A tryptophan exposed on a loop, directly after a proline, was the most distinctive feature of the target site. The target was a DUF427 domain-containing protein from Pseudorhodobacter sp., and the binder was a nanobody of 121 residues. Both the structures and the binding effects described here were computed; nothing was measured, and whether any of these designs binds in reality is unknown.

Target sequence: MSDHIKITPAPGRYRITLGDMMLGETDAALHLFEGGRGPVIYVPRADMRMEMLQPTSQHTTCPWKGQASYFSVGAAQNVVWSYETPKTDAAAIAGHLAFYPAVTVTRV

Starting nanobody sequence: QVQLVESGGGLVQAGGSLRLSCAASGRTFSGNDMGWFRQAPGKEREFVAVVRPSGGSTDYAHSVKGRFTISRDNAKNTVYLQMNSLKPEDTAVYYCAVYPTRYPSGDPQYWGQGTQVTVSS

In silico complex, binder last:
């Protein structure tokens, strides 16, 4: 149970920023818990200013969630990730983005 | 210093079985996903199996499902791979791996030196 992937709606509204750059705002964020860890905030692409994100060639593979693709924001390299075709247990995060700490996720 | 040491490899006839062990030292990994990869000559290293910290959830590469079983013993800081019904295409160097606990939990953080498994026809 505790090491299973659990994805639930994240209560509230969130603003995503990098320094002074406003990257997006959402009331449809998700919490992902897995392996006794979490939550990780996932934000729908539709609520992000995707033109500010630059896809990179970096990929990593999670045995549970699948392959992650990465984005840079300005000089901040590979600070956003996404599972474009997640495995079954993580299907709900398809079309969502998550962030390294350089990107600030603030509940407003 | 972190070390992962695989054992249990060797030569086995097709249809046979082997049990691999990987003893971890230098720190405790009871909170980490642990797994096995393999690399055949001339091929890229490929995923074989993974197990969650609890030991309750596992996943496998399609090519080994039903034949291989991953398990762990957290008290011994050790992960195992039981390999049954071995085929010549299972011939490879097998590597133990430990995944990070930070997100994204993608590629492994630590690797063992590998143990050779050779399956003769």
């Amino acid at each position: 149970m505790s090491d299973h992937i659990k994805i639930t709606p994240a209560p509230g509204r969130y603003r995503i920023t990098l320094g002074d750059m406003m990257l997006g705002e959402t009331d449809a964020a998700l919490h992902l818990f897995e392996g006794g860890r979490g939550p990780v905030i996932y934000v729908p692409r539709a609520d992000m200013r995707m033109e500010m994100l630059q896809p990179t060639s970096q990929h990593t593979t999670c045995p549970w969630k699948g392959q992650a693709s990465y984005f840079s924001v300005g000089a901040a390299q590979n600070v956003v990730w996404s599972y474009e075709t997640p495995k079954t247990d993580a299907a709900a995060i398809a079309g969502h983005l998550a962030f390294y700490p350089a990107v600030t996720v603030t509940r407003v | 210093q972190v070390q992962l040491v695989e054992s249990g490899g060797g030569l086995v006839q097709a249809g046979g079985s082997l049990r691999l062990s990987c003893a971890a030292s230098g720190r405790t990994f009871s909170g980490n996903d642990m797994g096995w990869f393999r690399q055949a000559p001339g091929k890229e290293r490929e995923f074989v199996a993974v197990v969650r910290p609890s030991g309750g959830s596992t996943d496998y590469a399609h090519s080994v499902k039903g034949r291989f079983t991953i398990s762990r013993d957290n008290a011994k800081n050790t992960v195992y791979l039981q390999m049954n019904s071995l085929k010549p295409e299972d011939t490879a160097v097998y590597y133990c791996a430990v995944y990070p606990t930070r997100y994204p939990s993608g590629d492994p953080q630590y690797w063992g030196q590998g143990t050779q498994v050779t399956v003769s026809s």

Residues are numbered sequentially along each chain, not by an antibody scheme. The tryptophan is W64 of the target, and P63 is the proline before it. In the starting model, binder residues D33 (CDR1) and V50, R52, S57 and D59 (all CDR2) gathered around W64. R52 also formed a salt bridge with target E34, although target R37, of like charge, lay close by. D59 paired with target K87, and S54 hydrogen-bonded to target D3. Framework residue F47 and CDR3 residue Y99 rested against P63. Further along CDR3, Y103 and P104 covered a strand surface that included target V40, Y70, W81 and Y100, while D107 reached target T60 and T61. This was the first working design.

Were the binder to take on T101P/S105F/D107S, the predicted result would be a loss of binding. All three positions lie in CDR3. T101 had made a backbone hydrogen bond to target R37, which P101 replaced with only slight contact. S107 likewise kept little of the contact with T60 and lost D107's hydrogen bond to the backbone of T61. F105 did pack against target C62 and P63, which S105 had only grazed. The lost polar contacts probably outweighed that gain, but the three effects could not be separated. The starting design was kept.

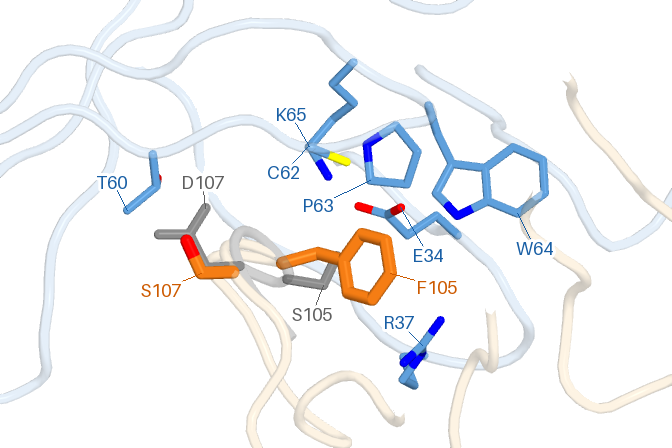
Close-up of S105F and D107S near target T60, C62, P63 and W64, with the old side chains gray, the new ones orange and the target's residues blue. Only one of the repeated predictions is pictured each time, with dashes for its possible hydrogen bonds; the text counts only contacts that most of the models share.

What V51Y did, basically, was reduce predicted binding, and by a large margin. V51, in CDR2, had touched W64 only lightly. With tyrosine there, the model no longer gave a dependable placement of the binder, so no new contacts could be read. The likeliest reason is size: the ring is much bulkier than valine's side chain. The working design did not change.

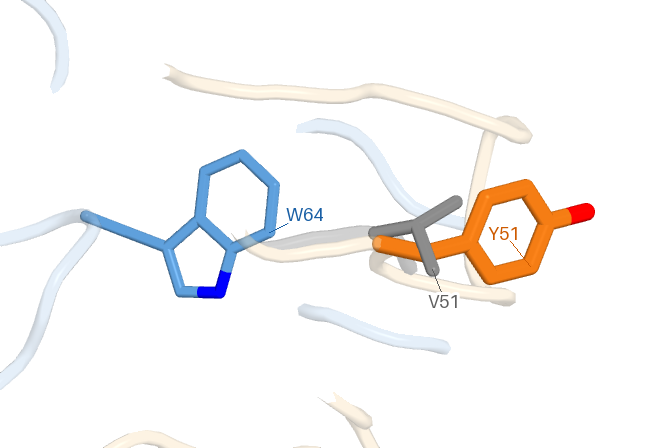
Close-up of V51Y beside target W64, with the mutant laid onto the earlier design's pose.

Predicted status of G31D/Y103E/P104R: affinity far below that of the working design. G31, in CDR1, had made slight contact with target R37. The two CDR3 residues had done more, Y103 against V40 and W81, and P104 against Y70, W81 and Y100. The mutant had no reliable pose. Placing charged side chains against a largely aromatic surface probably contributed, though the share of each substitution stayed unknown. None was carried forward.

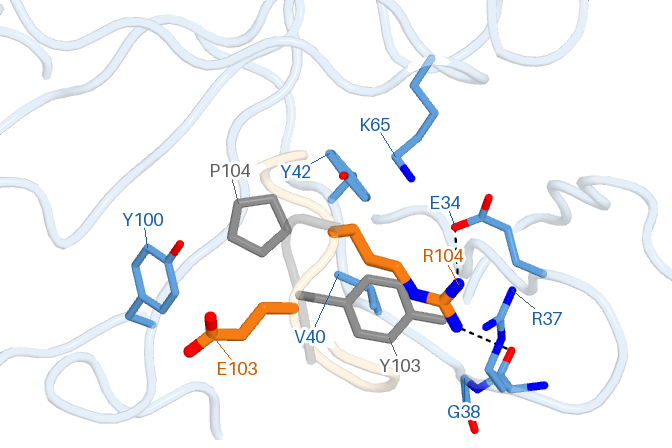
Close-up of P104R and Y103E near target E34, R37, V40 and Y100.

The mutant bearing R52G/T101P/S105L was predicted to underperform the working design. G52 kept only a light touch on W64, so R52's salt bridge with E34 and its contacts with D3 and G35 were gone. P101 again lacked the backbone hydrogen bond to R37. L105 packed against C62 and P63, and S57 gained contact with target H4. Losing the charge pair with E34 may have mattered most, but the combination could not prove it. The starting design stayed in place.

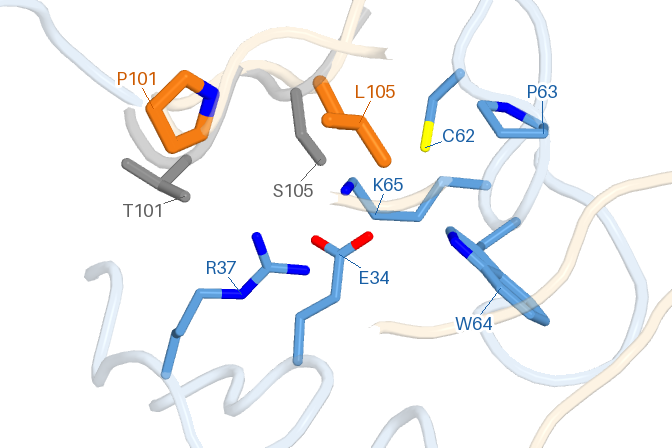
Close-up of S105L and T101P near target E34, R37, C62 and P63.

Annotation for G55A/S57E/D59F: affinity-reducing by prediction, and strongly so. All three positions are in CDR2. G55 had no steady contact with the target, S57 lay against W64, and D59 combined contact with W64 and a salt bridge to K87. The modelled placement of the mutant could not be trusted. Phenylalanine cannot pair with a lysine's charge, which offers one plausible reason, but the other two substitutions may have contributed. The working design was unchanged.

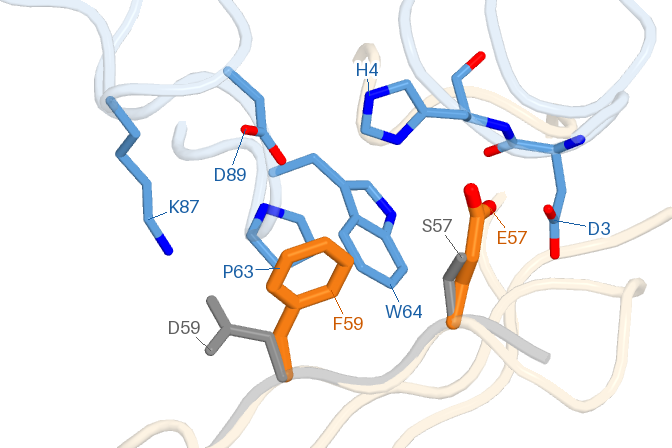
Close-up of D59F and S57E near target H4, W64 and K87, with the mutant laid onto the earlier design's pose.

Were the binder to take on G106Q, the predicted result would be essentially no change in binding. G106, in CDR3, had lightly touched T60, T61, C62 and P63. Q106 formed a backbone-to-backbone hydrogen bond with C62, and S54 gained a backbone hydrogen bond to D3. The glutamine side chain itself showed no notable new contact, which may be why the substitution brought no expected benefit. It was not adopted.

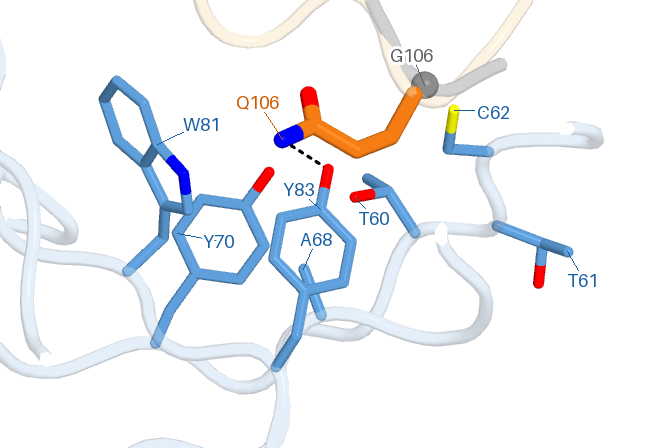
Close-up of G106Q near target T60, T61, C62 and Y83.

What G56L/P104I/D107E did, basically, was reduce predicted binding by a large margin. L56, in CDR2, lost even the light contact that G56 had made with D3. In CDR3, I104 still packed against W81 and Y100 but no longer against Y70. E107 stayed against T60 yet lost the hydrogen bond to the backbone of T61, despite keeping the negative charge. The longer acid may have fitted that spot poorly. Which substitution did the most harm was not resolved, and the working design stood.

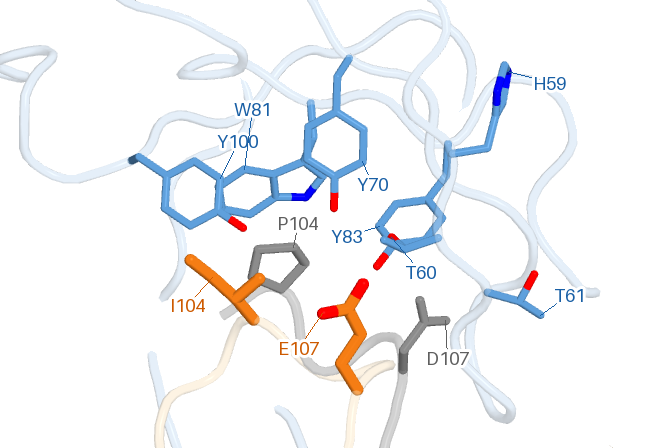
Close-up of P104I and D107E near target T60, T61, W81 and Y100.

Predicted status of R52K: affinity far below that of the working design. This single substitution in CDR2 kept the positive charge, yet the model lost its dependable pose. R52 had bridged to E34 while also packing against D3, G35 and W64. Lysine has a slimmer, differently shaped end group, so charge alone was probably not enough here. R52 was retained.

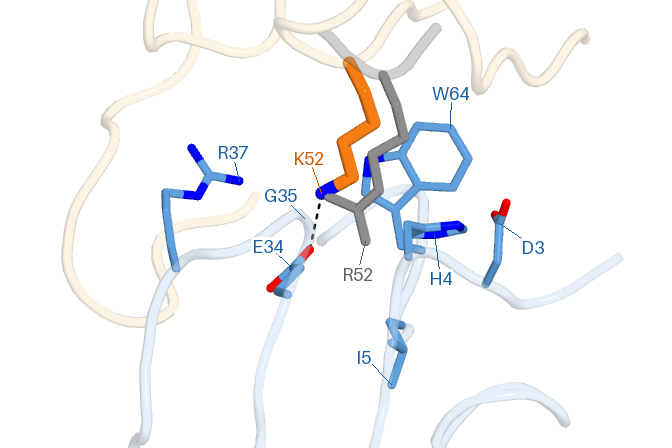
Close-up of R52K near target D3, E34, R37 and W64.

The mutant bearing G106Y was predicted to underperform the working design. Y106 made real contacts of its own, packing against C62, P63 and W64 and hydrogen-bonding to W64. The binder shifted as a whole, however. F47 and V50 came away from P63, and D59 lost its salt bridge with K87, although S54 gained a backbone hydrogen bond to D3. The large ring probably displaced contacts worth more than those it brought. G106 remained.

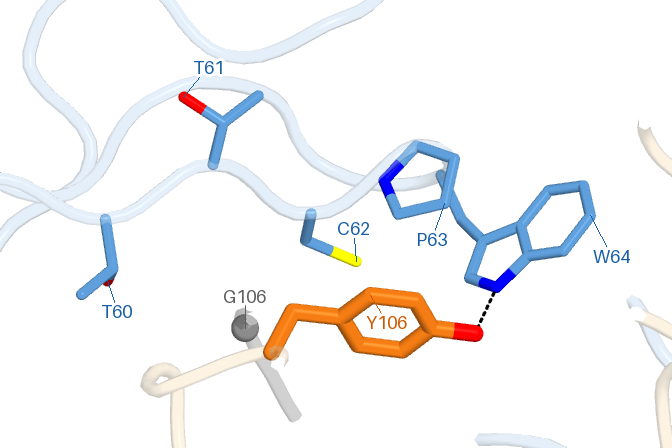
Close-up of G106Y near target C62, P63 and W64.

Annotation for V51I/Y103F/G106D: affinity-enhancing by prediction. I51 touched W64 as lightly as V51 had. F103 kept the contacts with V40 and W81 and added R37 and G38. D106 went from slight contact to hydrogen bonds with T60 and Y83, and it also packed against T61 and C62. Neighbouring D107 gained a backbone-to-backbone hydrogen bond with T61. A short acid probably suited the polar groups of T60 and Y83, but the improvement belonged to the three together. All three substitutions were carried into the working design.

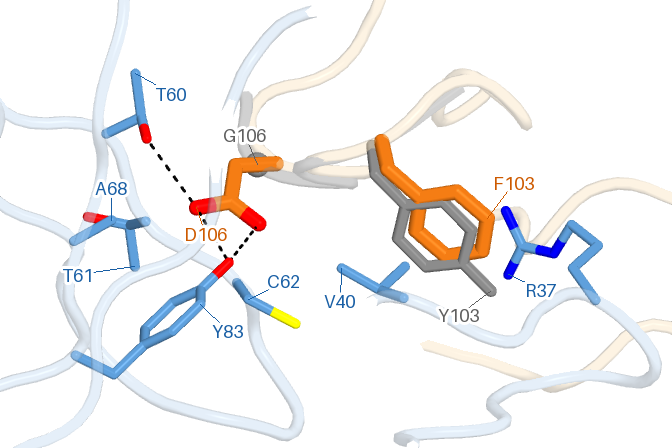
Close-up of Y103F and G106D near target R37, V40, T60 and Y83.

Were the binder to take on R52Y/F103Q/S105D, the predicted result would be a severe loss of binding. In the updated working design, R52 paired with E34 and its side chain also hydrogen-bonded to the backbone of D3. F103 covered R37, G38, V40 and W81, while S105 made only slight contacts. No trustworthy pose came from the mutant. Removing the positive charge facing E34 and putting a polar side chain beside W81 are both plausible causes, which this combination left tangled. The working design was kept.

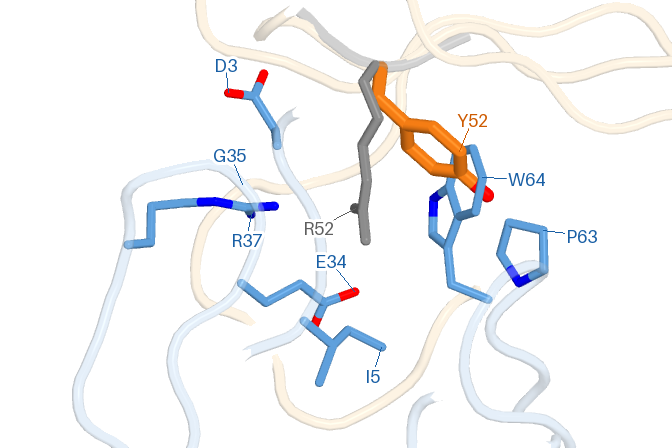
Close-up of R52Y near target D3, E34, R37 and W64, with the mutant laid onto the earlier design's pose.

What S54E did, basically, was reduce predicted binding, again by a large margin. S54, in CDR2, had hydrogen-bonded to D3 through both its side chain and its backbone. With glutamate the placement became unreliable. Bringing a negative charge up to the negatively charged D3 probably caused repulsion. S54 stayed.

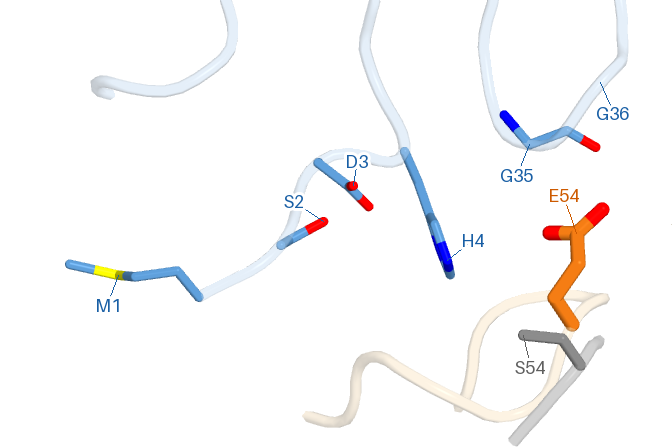
Close-up of S54E near target S2, D3, H4 and G35.

Predicted status of T101Y: affinity improved over the working design. Y101 kept the backbone hydrogen bond to R37, and its side chain now packed against R37 as well. In CDR2, the R52 side chain gained a hydrogen bond to the backbone of H4, and S57 made contact with H4. An aromatic ring lying against a positively charged arginine is usually favourable, which probably explains part of the gain. As a single substitution, T101Y could be credited with the result, and it joined V51I, Y103F and G106D in the working design.

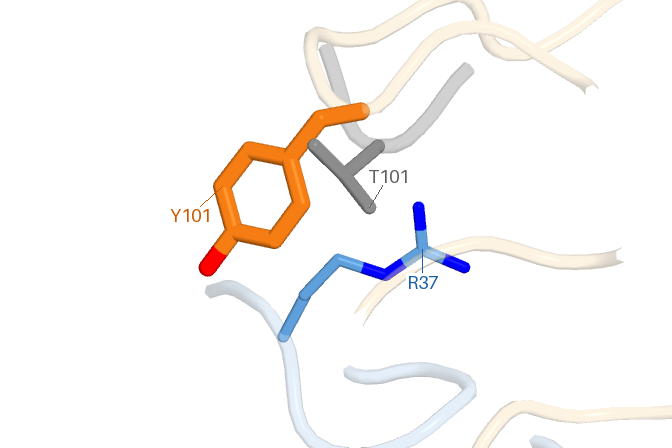
Close-up of T101Y beside target R37.

The mutant bearing V50I was predicted to underperform the working design by a wide margin. I50 still packed against P63 and W64, as V50 had. The changes appeared nearby: R52 exchanged its hydrogen bonds with H4 for contacts with D3, and S57 lost H4. The extra bulk of isoleucine may have disturbed a tight fit, but these contacts alone do not fully explain so large a drop. V50 was retained.

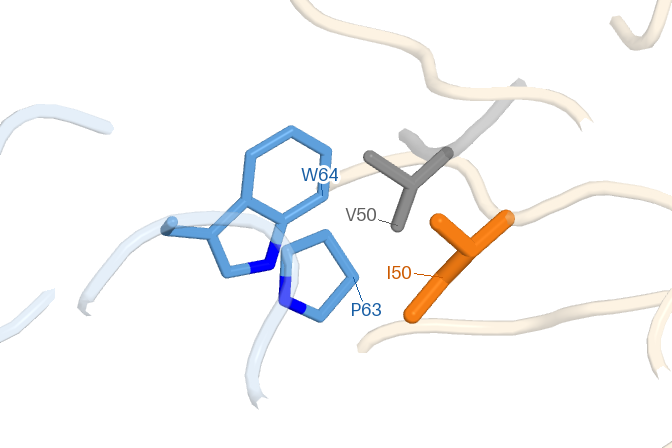
Close-up of V50I near target P63 and W64.

Annotation for R52Q: affinity-reducing by prediction, and strongly so. R52 now hydrogen-bonded to H4, packed against E34, G35 and W64, and held its salt bridge with E34. Glutamine left the model without a dependable pose. Being uncharged, it could not replace that salt bridge, which is the likely reason. The working design kept its arginine.

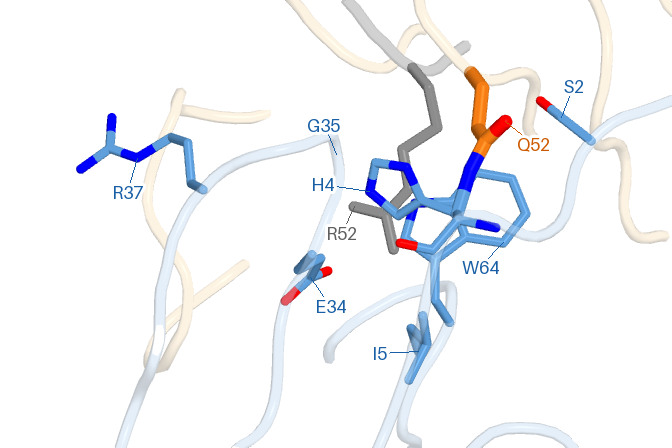
Close-up of R52Q near target H4, E34, R37 and W64.

Were the binder to take on I51W/S57M/D106V, the predicted result would be a severe loss of binding. I51 had only grazed W64, S57 had rested against H4 and W64, and D106 had bonded to T60 and Y83. The pose was no longer reliable. Valine's side chain cannot form hydrogen bonds, so the loss at position 106 was a probable contributor, with the bulky tryptophan at 51 another candidate. No substitution was adopted.

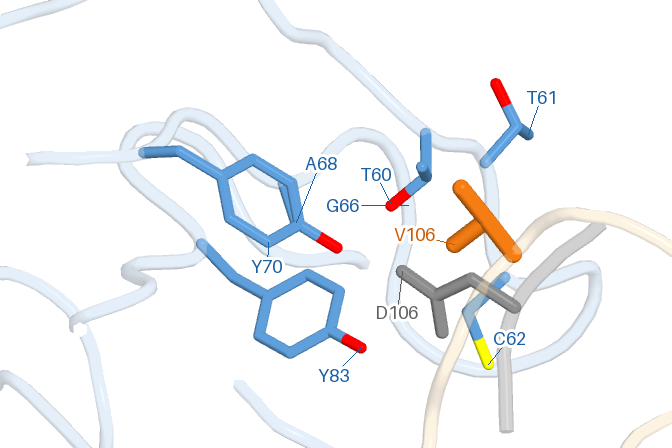
Close-up of D106V near target T60, T61, C62 and Y83, with the mutant laid onto the earlier design's pose.

What R52G did, basically, was reduce predicted binding, plainly but less drastically than lysine or glutamine had at this position. G52 made only slight contact with H4 and W64. The salt bridge with E34 was gone, and binder D33 now sat near E34 with the same charge. F103 packed against G38 in partial compensation. Loss of the positive charge probably drove the decline; why glycine was less damaging than the longer side chains was not clear from the contacts. R52 remained.

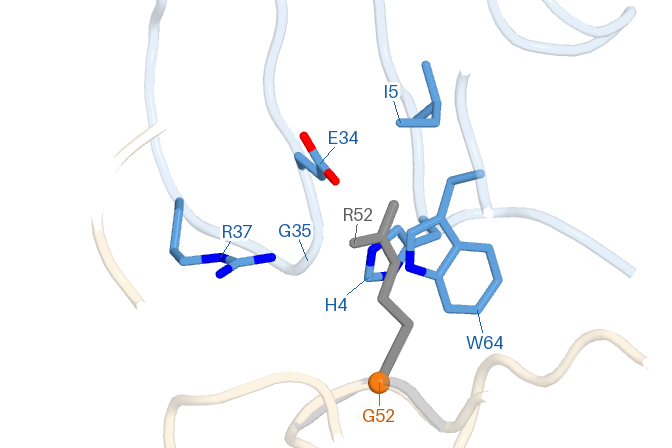
Close-up of R52G near target H4, E34, R37 and W64.

Predicted status of S54K/T58M/D106V: affinity far below that of the working design. S54 had hydrogen-bonded to D3, T58 had touched W64 lightly, and D106 had bonded to T60 and Y83. The mutant had no dependable pose. Losing D106's polar contacts again offered a reasonable explanation, but not an isolated one. The working design was left as it stood.

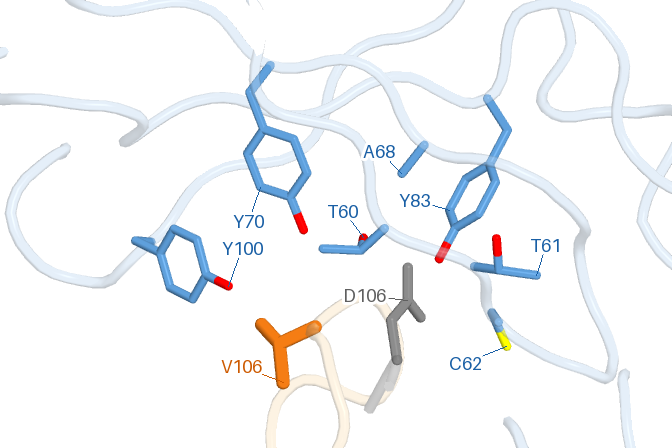
Close-up of D106V near target T60, T61, C62 and Y83.

The best design overall was therefore the starting nanobody with V51I, T101Y, Y103F and G106D, predicted to bind far better than the start. Its modelled interface was confident, and D33 now formed a salt bridge with R37 as well as its hydrogen bond to W64.

Final nanobody sequence: QVQLVESGGGLVQAGGSLRLSCAASGRTFSGNDMGWFRQAPGKEREFVAVIRPSGGSTDYAHSVKGRFTISRDNAKNTVYLQMNSLKPEDTAVYYCAVYPYRFPSDDPQYWGQGTQVTVSS

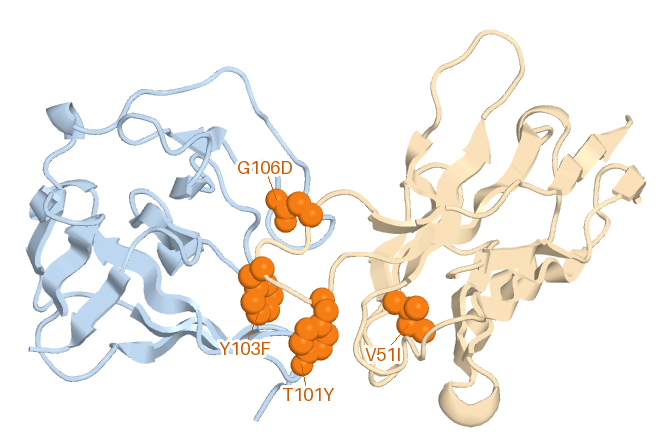
The whole final complex, with the target pale blue, the binder pale orange and the side chains that differ from the start shown as orange spheres.

Taken together, the predictions favored a binder that surrounds W64 and P63 with CDR2 while CDR3 covers the neighbouring strands and the T60–C62 loop. Position 52 called for arginine: lysine, glutamine and glycine each lowered predicted binding when tried alone, so neither charge nor length by itself seemed sufficient. Position 50 favored valine over even the slightly larger isoleucine. Position 51 tolerated isoleucine within an improved combination, but tyrosine alone was strongly unfavorable. At position 54, beside D3, serine was preferred and glutamate was not; lysine also appeared in a failed mutant, though never alone.

In CDR3, an aromatic residue at 101 was favored against R37, with tyrosine the one clear single gain. Position 103 appeared to want a ring against V40 and W81, and position 106 a short acid facing T60 and Y83, but both lessons rest on combined substitutions. At 106, glutamine alone was neutral and tyrosine alone was unfavorable. P104 and D107 are best kept, with some doubt, because their replacements were tested only in company. The same caution applies to D59, whose partner is K87. The predictions advised against bulk where CDR2 meets W64, negative charge beside D3, and new side chains whose own contacts come at the expense of the surrounding interface.